Interviewer: The target is pyruvate kinase from Clostridiaceae: MIFIKAVIDRFEDEFAVCEKQDRKIINILRKRIPQNAKEGTVLNFNDDGSITINFEETIKRKREIEEIMKDLFT

The starting antibody Fv, numbered sequentially along each chain, is: VH: QVQLKQSGPGLVQPSQSLSITCTVSGFSDPIYYDHWVRQSPGKGLEWLGVILSSGAPNYNTPFTSRLSINKDNSKSQVFFKMNSLQSNDTAIYYCARNEGFDLNVLQYWGQGTLVTVSA VL: DILLTQSPVILSVSPGERVSFSCRASQSVDLEIHWYQQRTNGSPRLLIKYAKLLADGIPSRFSGSGSGTDFTLSINSVESEDIADYYCQQDYSYPLTFGAGTKLELK

Modelled complex:
């Protein structure tokens, strides 16, 4: 299955602003985003037009950010 | 820059088949849709169908029995074939591709192929 | 199929005037209306996507508005290069459909 990964950077009006791995932006209507997705959620943009949460990458990204923040506070 | 180049114009006899090749250059995303649209004085702009980057097609209902869209990703080519043409199939035929994940927004268009079906 | 009704059929204006194009959908399409320009002998050119987002490379004199069933494309100061036909398109559901177009001409 072919898919593109991107992270939700922020929401603007009716759109989610997502950043791909190459740092290019995808603007997606919020209603197309899974209801439980939020800023920092990693999404799979699938060939059939569906958008799903990449739970593994979302957790990995969250863990990586927590490690960075821990270093900054110590 | 993205370019879609279509094979040349055609004069088609009634009941014959139409084949158009759309060659795409300058495009780099792994997910995209290739749409086909025709334009005629009688029906204006008319969506005929789409093929996904995976090769899965979706055809507008009136054309399902006589339309075939295929692709060759190694050559960046999309192939449009329509059978059993009649005079009311006379139109300019376009291929079009999306940008980003706006899969059904037609950002890039071919130059068009004028197809005339003789009476 | 979702019917898109464009009005008027023809708009005649003087250079520098503001002009508006109407597109009405037979059912709600939320924000999923896109606008195209087509000059004589040219292919369609994307102007506006999702009712109000300006496509890359399109002059800022073009704008779009609306949601649901009623949509408007506007040119705030018409230029001679804007002579063309203008079409709306929906992608709320397959099949994709287009309006019949509005012709812009200059007096």
């Amino acid at each position: 299955m072919i898919f593109i990964k991107a992270v939700i950077d922020r929401f603007e009006d009716e759109f989610a602003v997502c950043e791909k791995q190459d740092r290019k932006i995808i603007n997606i209507l919020r209603k197309r985003i899974p209801q439980n997705a939020k800023e920092g959620t990693v999404l799979n943009f699938n060939d059939d037009g569906s958008i799903t949460i990449n739970f593994e990458e979302t957790i990995k990204r969250k863990r990586e950010i927590e490690e960075i923040m821990k270093d900054l506070f110590t | 820059q993205v370019q879609l180049k279509q094979s040349g114009p055609g004069l088609v006899q009634p009941s014959q088949s139409l084949s158009i090749t759309c060659t795409v250059s300058g495009f780099s995303d792994p997910i995209y849709y290739d749409h086909w649209v025709r334009q005629s004085p009688g029906k204006g702009l008319e969506w005929l169908g789409v093929i996904l980057s995976s090769g899965a097609p979706n055809y507008n209902t009136p054309f399902t029995s006589r339309l075939s869209i295929n692709k060759d990703n190694s050559k960046s080519q999309v192939f449009f074939k329509m059978n059993s043409l009649q005079s009311n199939d006379t139109a300019i035929y376009y291929c079009a591709r999306n940008e980003g994940f706006d899969l059904n927004v037609l950002q890039y268009w071919g130059q068009g192929t004028l197809v005339t079906v003789s009476a | 199929d979702i019917l898109l009704t464009q009005s008027p059929v023809i708009l005649s204006v003087s250079p520098g005037e503001r002009v508006s194009f109407s597109c009405r959908a037979s059912q709600s399409v939320d924000l999923e209306i896109h606008w195209y320009q087509q000059r004589t002998n040219g292919s369609p050119r994307l102007l506006i996507k999702y009712a109000k987002l300006l496509a890359d490379g399109i002059p800022s004199r073009f704008s779009g508005s609306g949601s649901g069933t009623d949509f408007t494309l506007s040119i705030n100061s018409v230029e001679s290069e804007d002579i063309a036909d203008y079409y709306c398109q929906q992608d709320y559901s397959y099949p994709l459909t287009f309006g019949a177009g509005t012709k812009l001409e200059l007096k």

Designer: All structures and binding effects here are model predictions, not experimental findings.

Interviewer: What comes of I to L at position 31 and Y to W at position 33, in VH CDR1?

Designer: Predicted affinity increases, and this mutant becomes the working design. VH L31 lies against target I2, F3, I4, N46 and D47, as isoleucine does. VH W33 keeps the hydrogen bond to the target's D47 backbone and also reaches D48. Its broader ring may cover that loop better, but neither change is tested alone.

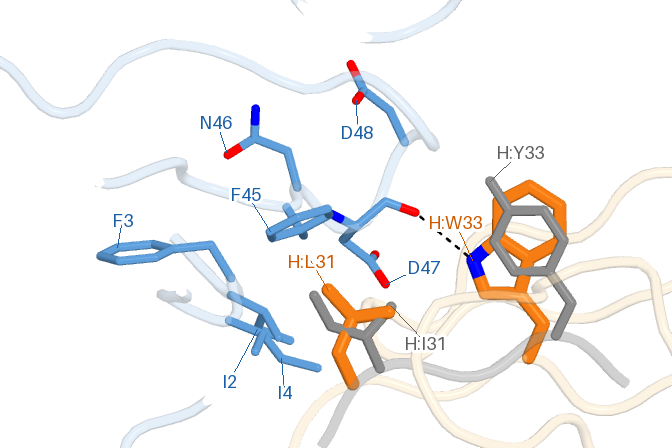
VH I to L at 31 and Y to W at 33 near target I2, F3, D47 and D48, with old side chains gray, new ones orange and target residues blue. Here and below, any dashes link polar atoms that lie close in one sampled model; a bond that most other predictions lack is treated as absent in the text.

Interviewer: And VH S to Y at position 53, in CDR2, with F to N at position 101, in CDR3?

Designer: This is expected to be a weaker binder. VH F101 touches target I26, I28, F45, N46, G49 and I51, whereas asparagine retains only I26 and F45. VH Y53 trades target I2 for F3. A small polar amide probably suits that largely hydrophobic patch poorly, though either change could contribute.

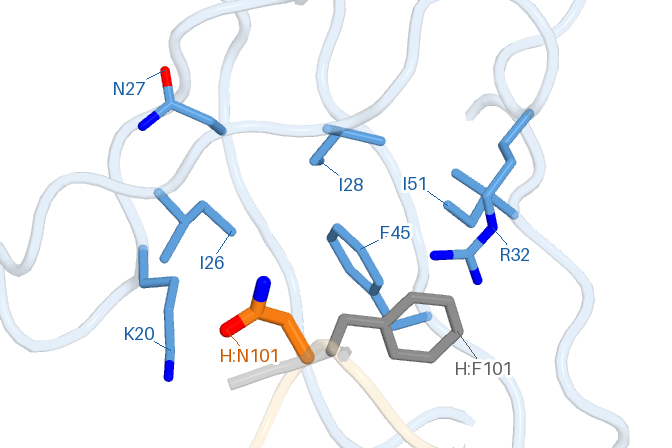
VH F to N at 101, with target I26, I28, F45 and I51.

Interviewer: What about VH L to Y at position 31 and F to Y at position 101?

Designer: Predicted affinity decreases sharply. VH Y31 hydrogen-bonds to target K20 but leaves I2, N46 and D47. VH Y101 bonds to the backbone of target N46, G49 and S50 but leaves I26. Meanwhile, VH S53 and S54 lose their backbone bonds to target D47. The new polar contacts apparently fail to compensate.

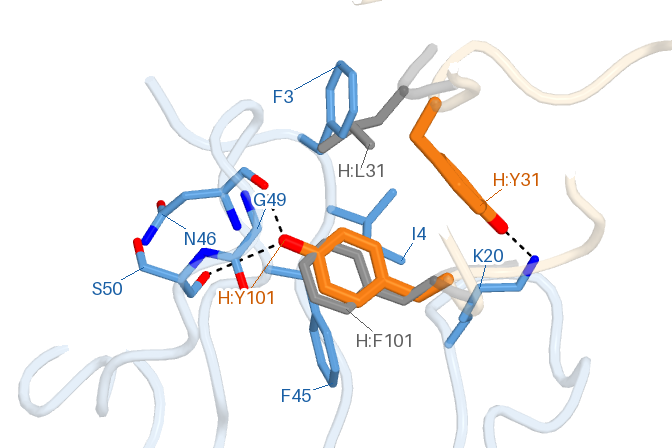
VH L to Y at 31 and F to Y at 101, with target K20, N46, G49 and S50.

Interviewer: How about VH S to T at position 53 with VL D to S at position 91?

Designer: The pair is predicted to boost binding, and both are carried forward. VH T53 keeps serine's contact with target I2 and backbone bond to D47, adding a side-chain hydrogen bond to D47. Its branching may orient the hydroxyl. VL position 91, in CDR3, has no stable contact either way, but could contribute indirectly.

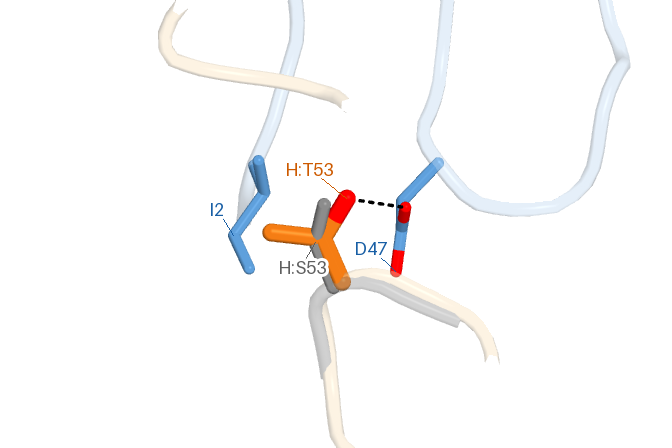
VH S to T at 53, beside target I2 and D47.

Interviewer: What does D to E at position 30 do in VL CDR1?

Designer: Predicted affinity is essentially unchanged, so aspartate stays. Both acids form a salt bridge with target K31, and the longer glutamate also rests against it, to no evident benefit.

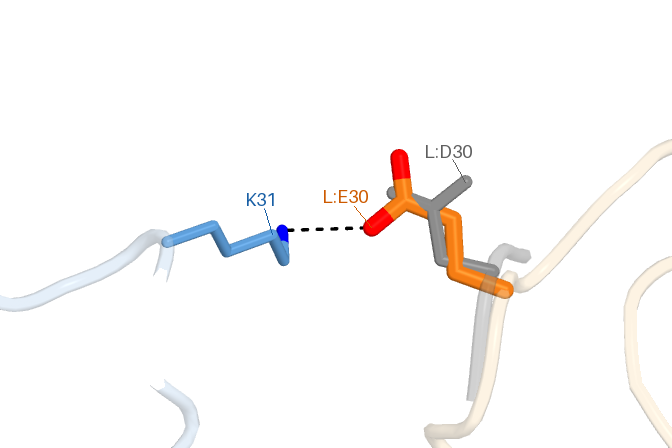
VL D to E at 30, beside target K31.

Interviewer: And VH P to L at position 30 with L to A at position 31?

Designer: That mutant is far inferior by the score. VH L30 meets target F3, whereas proline only grazes I2 and I4. VH A31 keeps target F3 but loses I2, I4, N46 and D47, and VH CDR2 sheds contacts too. Alanine is probably too small, though removing proline may also loosen the loop.

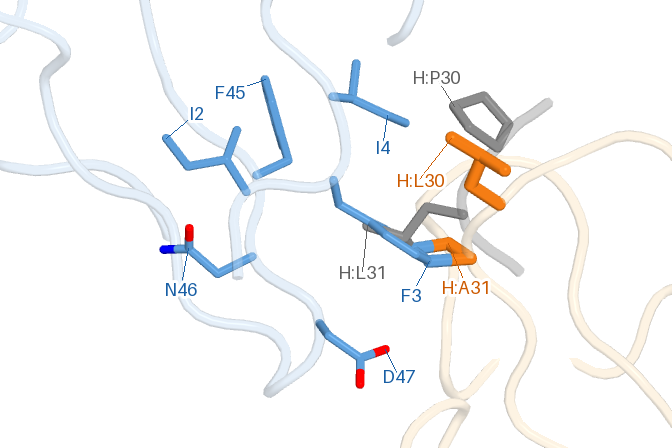
VH P to L at 30 and L to A at 31, with target I2, F3, I4 and D47.

Interviewer: What follows from VH S to T at position 54 and VL L to F at position 31?

Designer: Together they are predicted to diminish binding. VH T54 preserves the hydrogen bonds to target D47 and adds packing there, while VL F31 touches target E14 and L29 just as leucine does. The contacts don't explain the decline.

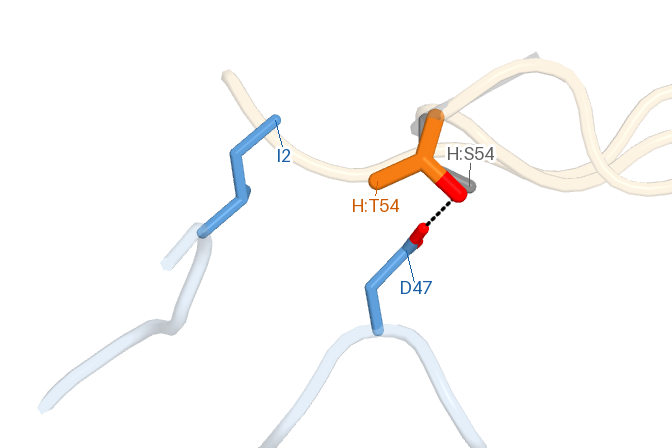
VH S to T at 54, near target I2 and D47.

Interviewer: What about VH T to H at position 53 with F to Q at position 101?

Designer: Predicted affinity decreases. VH H53 loses the side-chain bond to target D47, and VH Q101 holds target I26 and F45 but gives up N46, G49 and I51. Either loss may outweigh a new salt bridge between VH D102 and target R32.

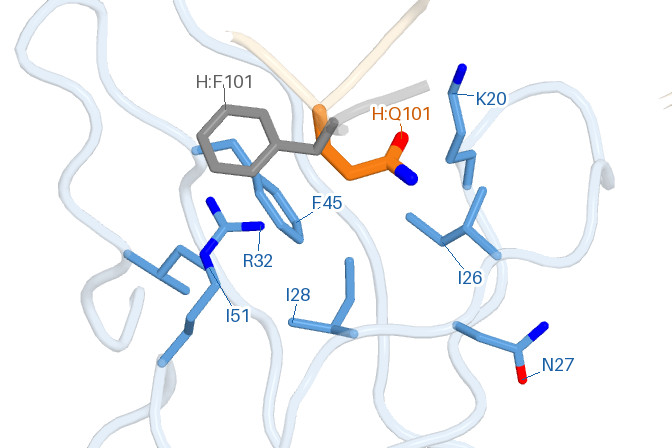
VH F to Q at 101, with target I26, R32, F45 and I51.

Interviewer: And VH T to L at position 53, with Y to L at position 50 in VL CDR2?

Designer: This mutant is less likely to bind, by the model. VH L53 has no hydroxyl for target D47, and VL L50 keeps target F15 but loses L29. VH L31 also shifts from target I2, F3 and N46 toward F45. These effects can't be separated.

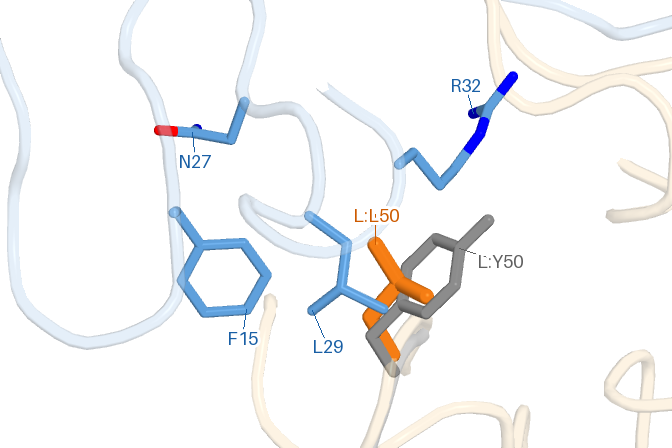
VL Y to L at 50, near target F15 and L29.

Interviewer: How does E to T at position 99 in VH CDR3 fare?

Designer: It is about level by the score and isn't kept. Neither residue makes lasting contact with the target.

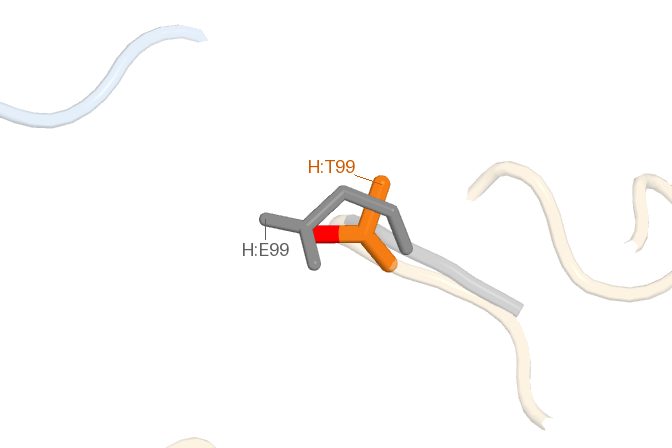
VH E to T at 99, with no target residue close enough to draw.

Interviewer: And D to G at position 29 in VH CDR1?

Designer: Predicted affinity hardly moves, so the working design stands. Glycine removes both a salt bridge with target K20 and a like-charge approach to target D22. The lost attraction and relieved repulsion may cancel.

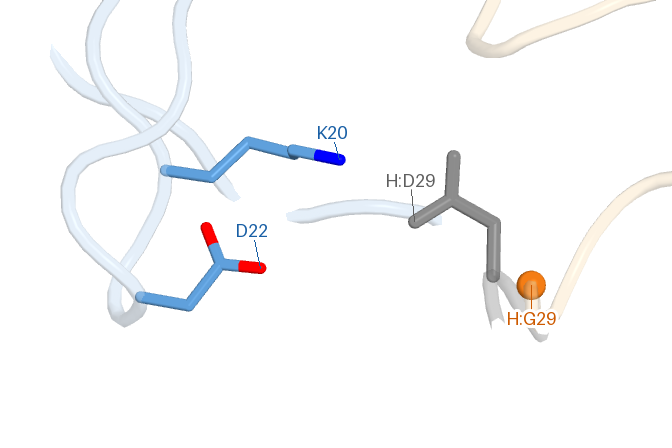
VH D to G at 29, near target K20 and D22.

Interviewer: What happens with G to I at position 100 in VH CDR3?

Designer: This is expected to be a stronger binder and becomes the working design. Where glycine has no persistent contact, VH I100 nestles against target F45, N46 and D47, and its backbone hydrogen-bonds to target R32. VH D29 and P30 settle against target I4, while VH D29 leaves target K20 and D22, and VH T53 leaves target I2. The hydrophobic side chain plausibly fills unused space.

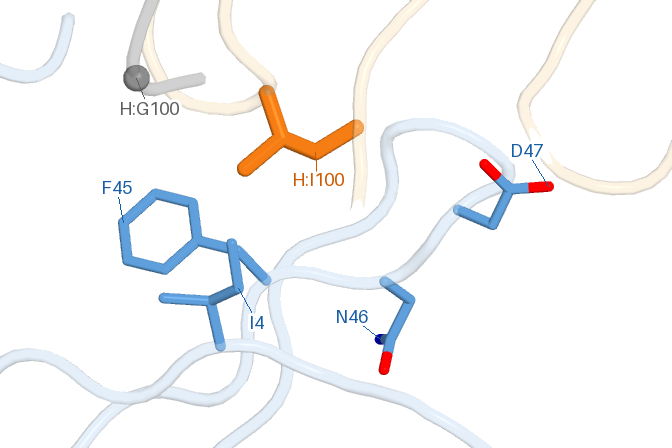
VH G to I at 100 near target F45, N46 and D47, with the old binder laid onto the new pose.

Interviewer: From there, what about VH T to R at position 53 with VL Y to L at position 50?

Designer: Predicted binding is much the same, and neither is kept. VH R53 loses the side-chain bond to target D47 but retains the backbone one. This time VL L50 holds both target F15 and L29, suggesting that a ring isn't essential there.

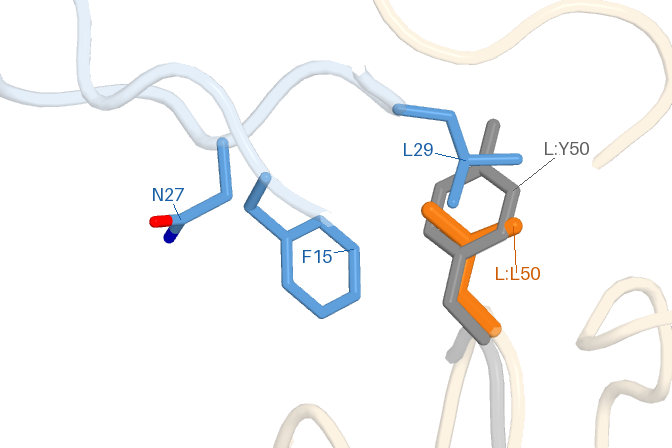
VL Y to L at 50, with target F15, N27 and L29.

Interviewer: And VH S to K at position 54 with VL E to I at position 32?

Designer: The mutant is about as likely to bind, by the model, and is set aside. VH K54 keeps only the backbone bond to target D47. VL I32 still touches target L29 but loses the salt bridge to K31, while VL K52 gains one with target E14. The lost interactions seem dispensable or compensated.

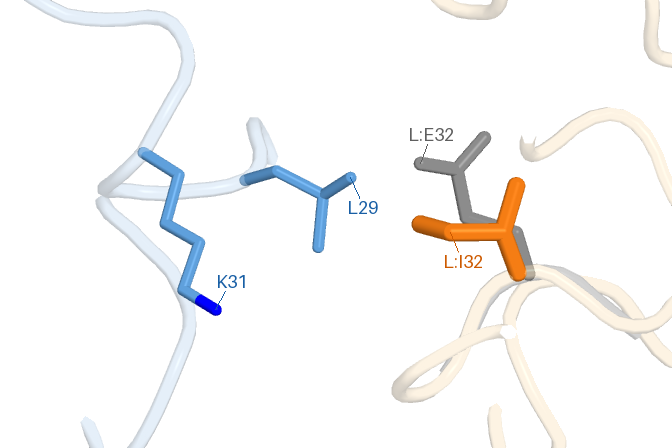
VL E to I at 32, beside target L29 and K31.

Interviewer: What of VH L to N at position 52 and VL L to I at position 53, in the CDR2 loops?

Designer: Predicted affinity holds about steady, so both leucines stay. VH N52 adds a hydrogen bond to target D47, while VH I100 trades target D47 for I4. VL I53 meets target F15 and N27, like leucine. An extra hydrogen bond may merely replace one with water.

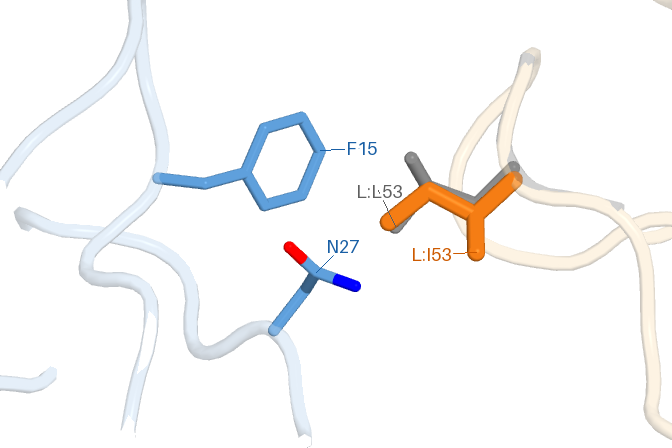
VL L to I at 53, beside target F15 and N27.

Interviewer: What does VH I to P at position 100 do?

Designer: It is predicted to diminish binding. VH P100 loses the contacts with target F45, N46 and D47 and the backbone bond to R32. Proline restricts the backbone and lacks an amide hydrogen, which may prevent the loop from taking the same position.

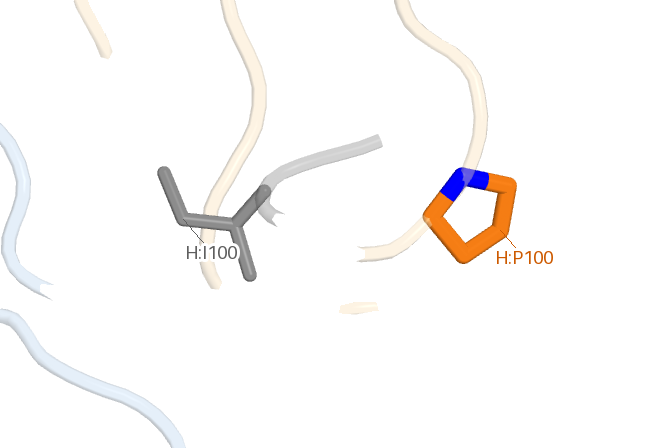
VH I to P at 100, with the old binder laid onto the new pose and no target residue close enough to draw.

Interviewer: And VH I to L at position 100 with VL Y to H at position 50?

Designer: It is comparable by the score and isn't adopted. VH L100 keeps the backbone bond to target R32 and touches F45 and N46, though not D47. VL H50 still covers target F15 and L29. Another branched aliphatic residue appears acceptable at VH position 100.

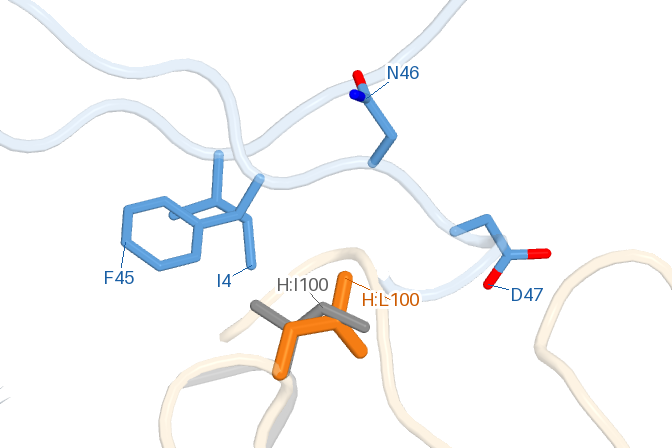
VH I to L at 100, with target I4, F45, N46 and D47.

Interviewer: Which design comes out best overall?

Designer: The one carrying VH L31, W33, T53 and I100 with VL S91. It is expected to be a far stronger binder than the starting antibody, and its interface is modelled with confidence: VH: QVQLKQSGPGLVQPSQSLSITCTVSGFSDPLYWDHWVRQSPGKGLEWLGVILTSGAPNYNTPFTSRLSINKDNSKSQVFFKMNSLQSNDTAIYYCARNEIFDLNVLQYWGQGTLVTVSA VL: DILLTQSPVILSVSPGERVSFSCRASQSVDLEIHWYQQRTNGSPRLLIKYAKLLADGIPSRFSGSGSGTDFTLSINSVESEDIADYYCQQSYSYPLTFGAGTKLELK

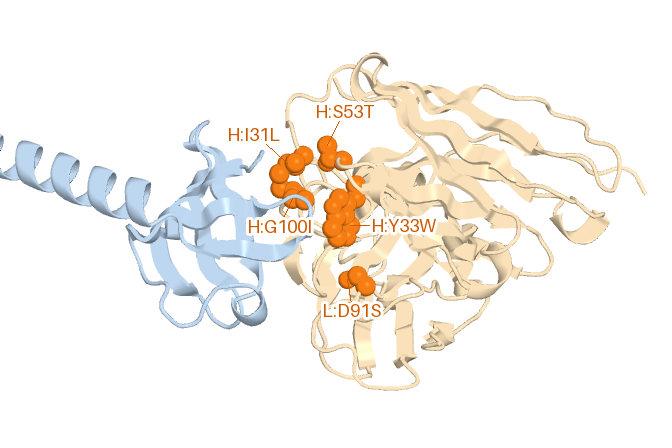
The final complex, with the target pale blue, the binder pale orange and side chains that differ from the start as orange spheres.

Interviewer: So what does this target want from a binder?

Designer: The predictions favor well-fitted hydrophobic side chains: leucine at VH 31 against target I2, F3 and I4, isoleucine or leucine at VH 100 against target F45 and N46, and phenylalanine at VH 101 against target I26, I28 and F45. They also favor hydrogen bonds to target D47 from VH W33, T53 and S54, where the CDR2 backbone bonds seem to matter more than the hydroxyls.

VL appears more tolerant, with aromatic or aliphatic residues at 50 and 53 over target F15, and an acid at 30 facing target K31.

They disfavor glycine or proline at VH 100. On evidence from paired changes only, they also argue against alanine or tyrosine at VH 31, and asparagine, glutamine or tyrosine at VH 101.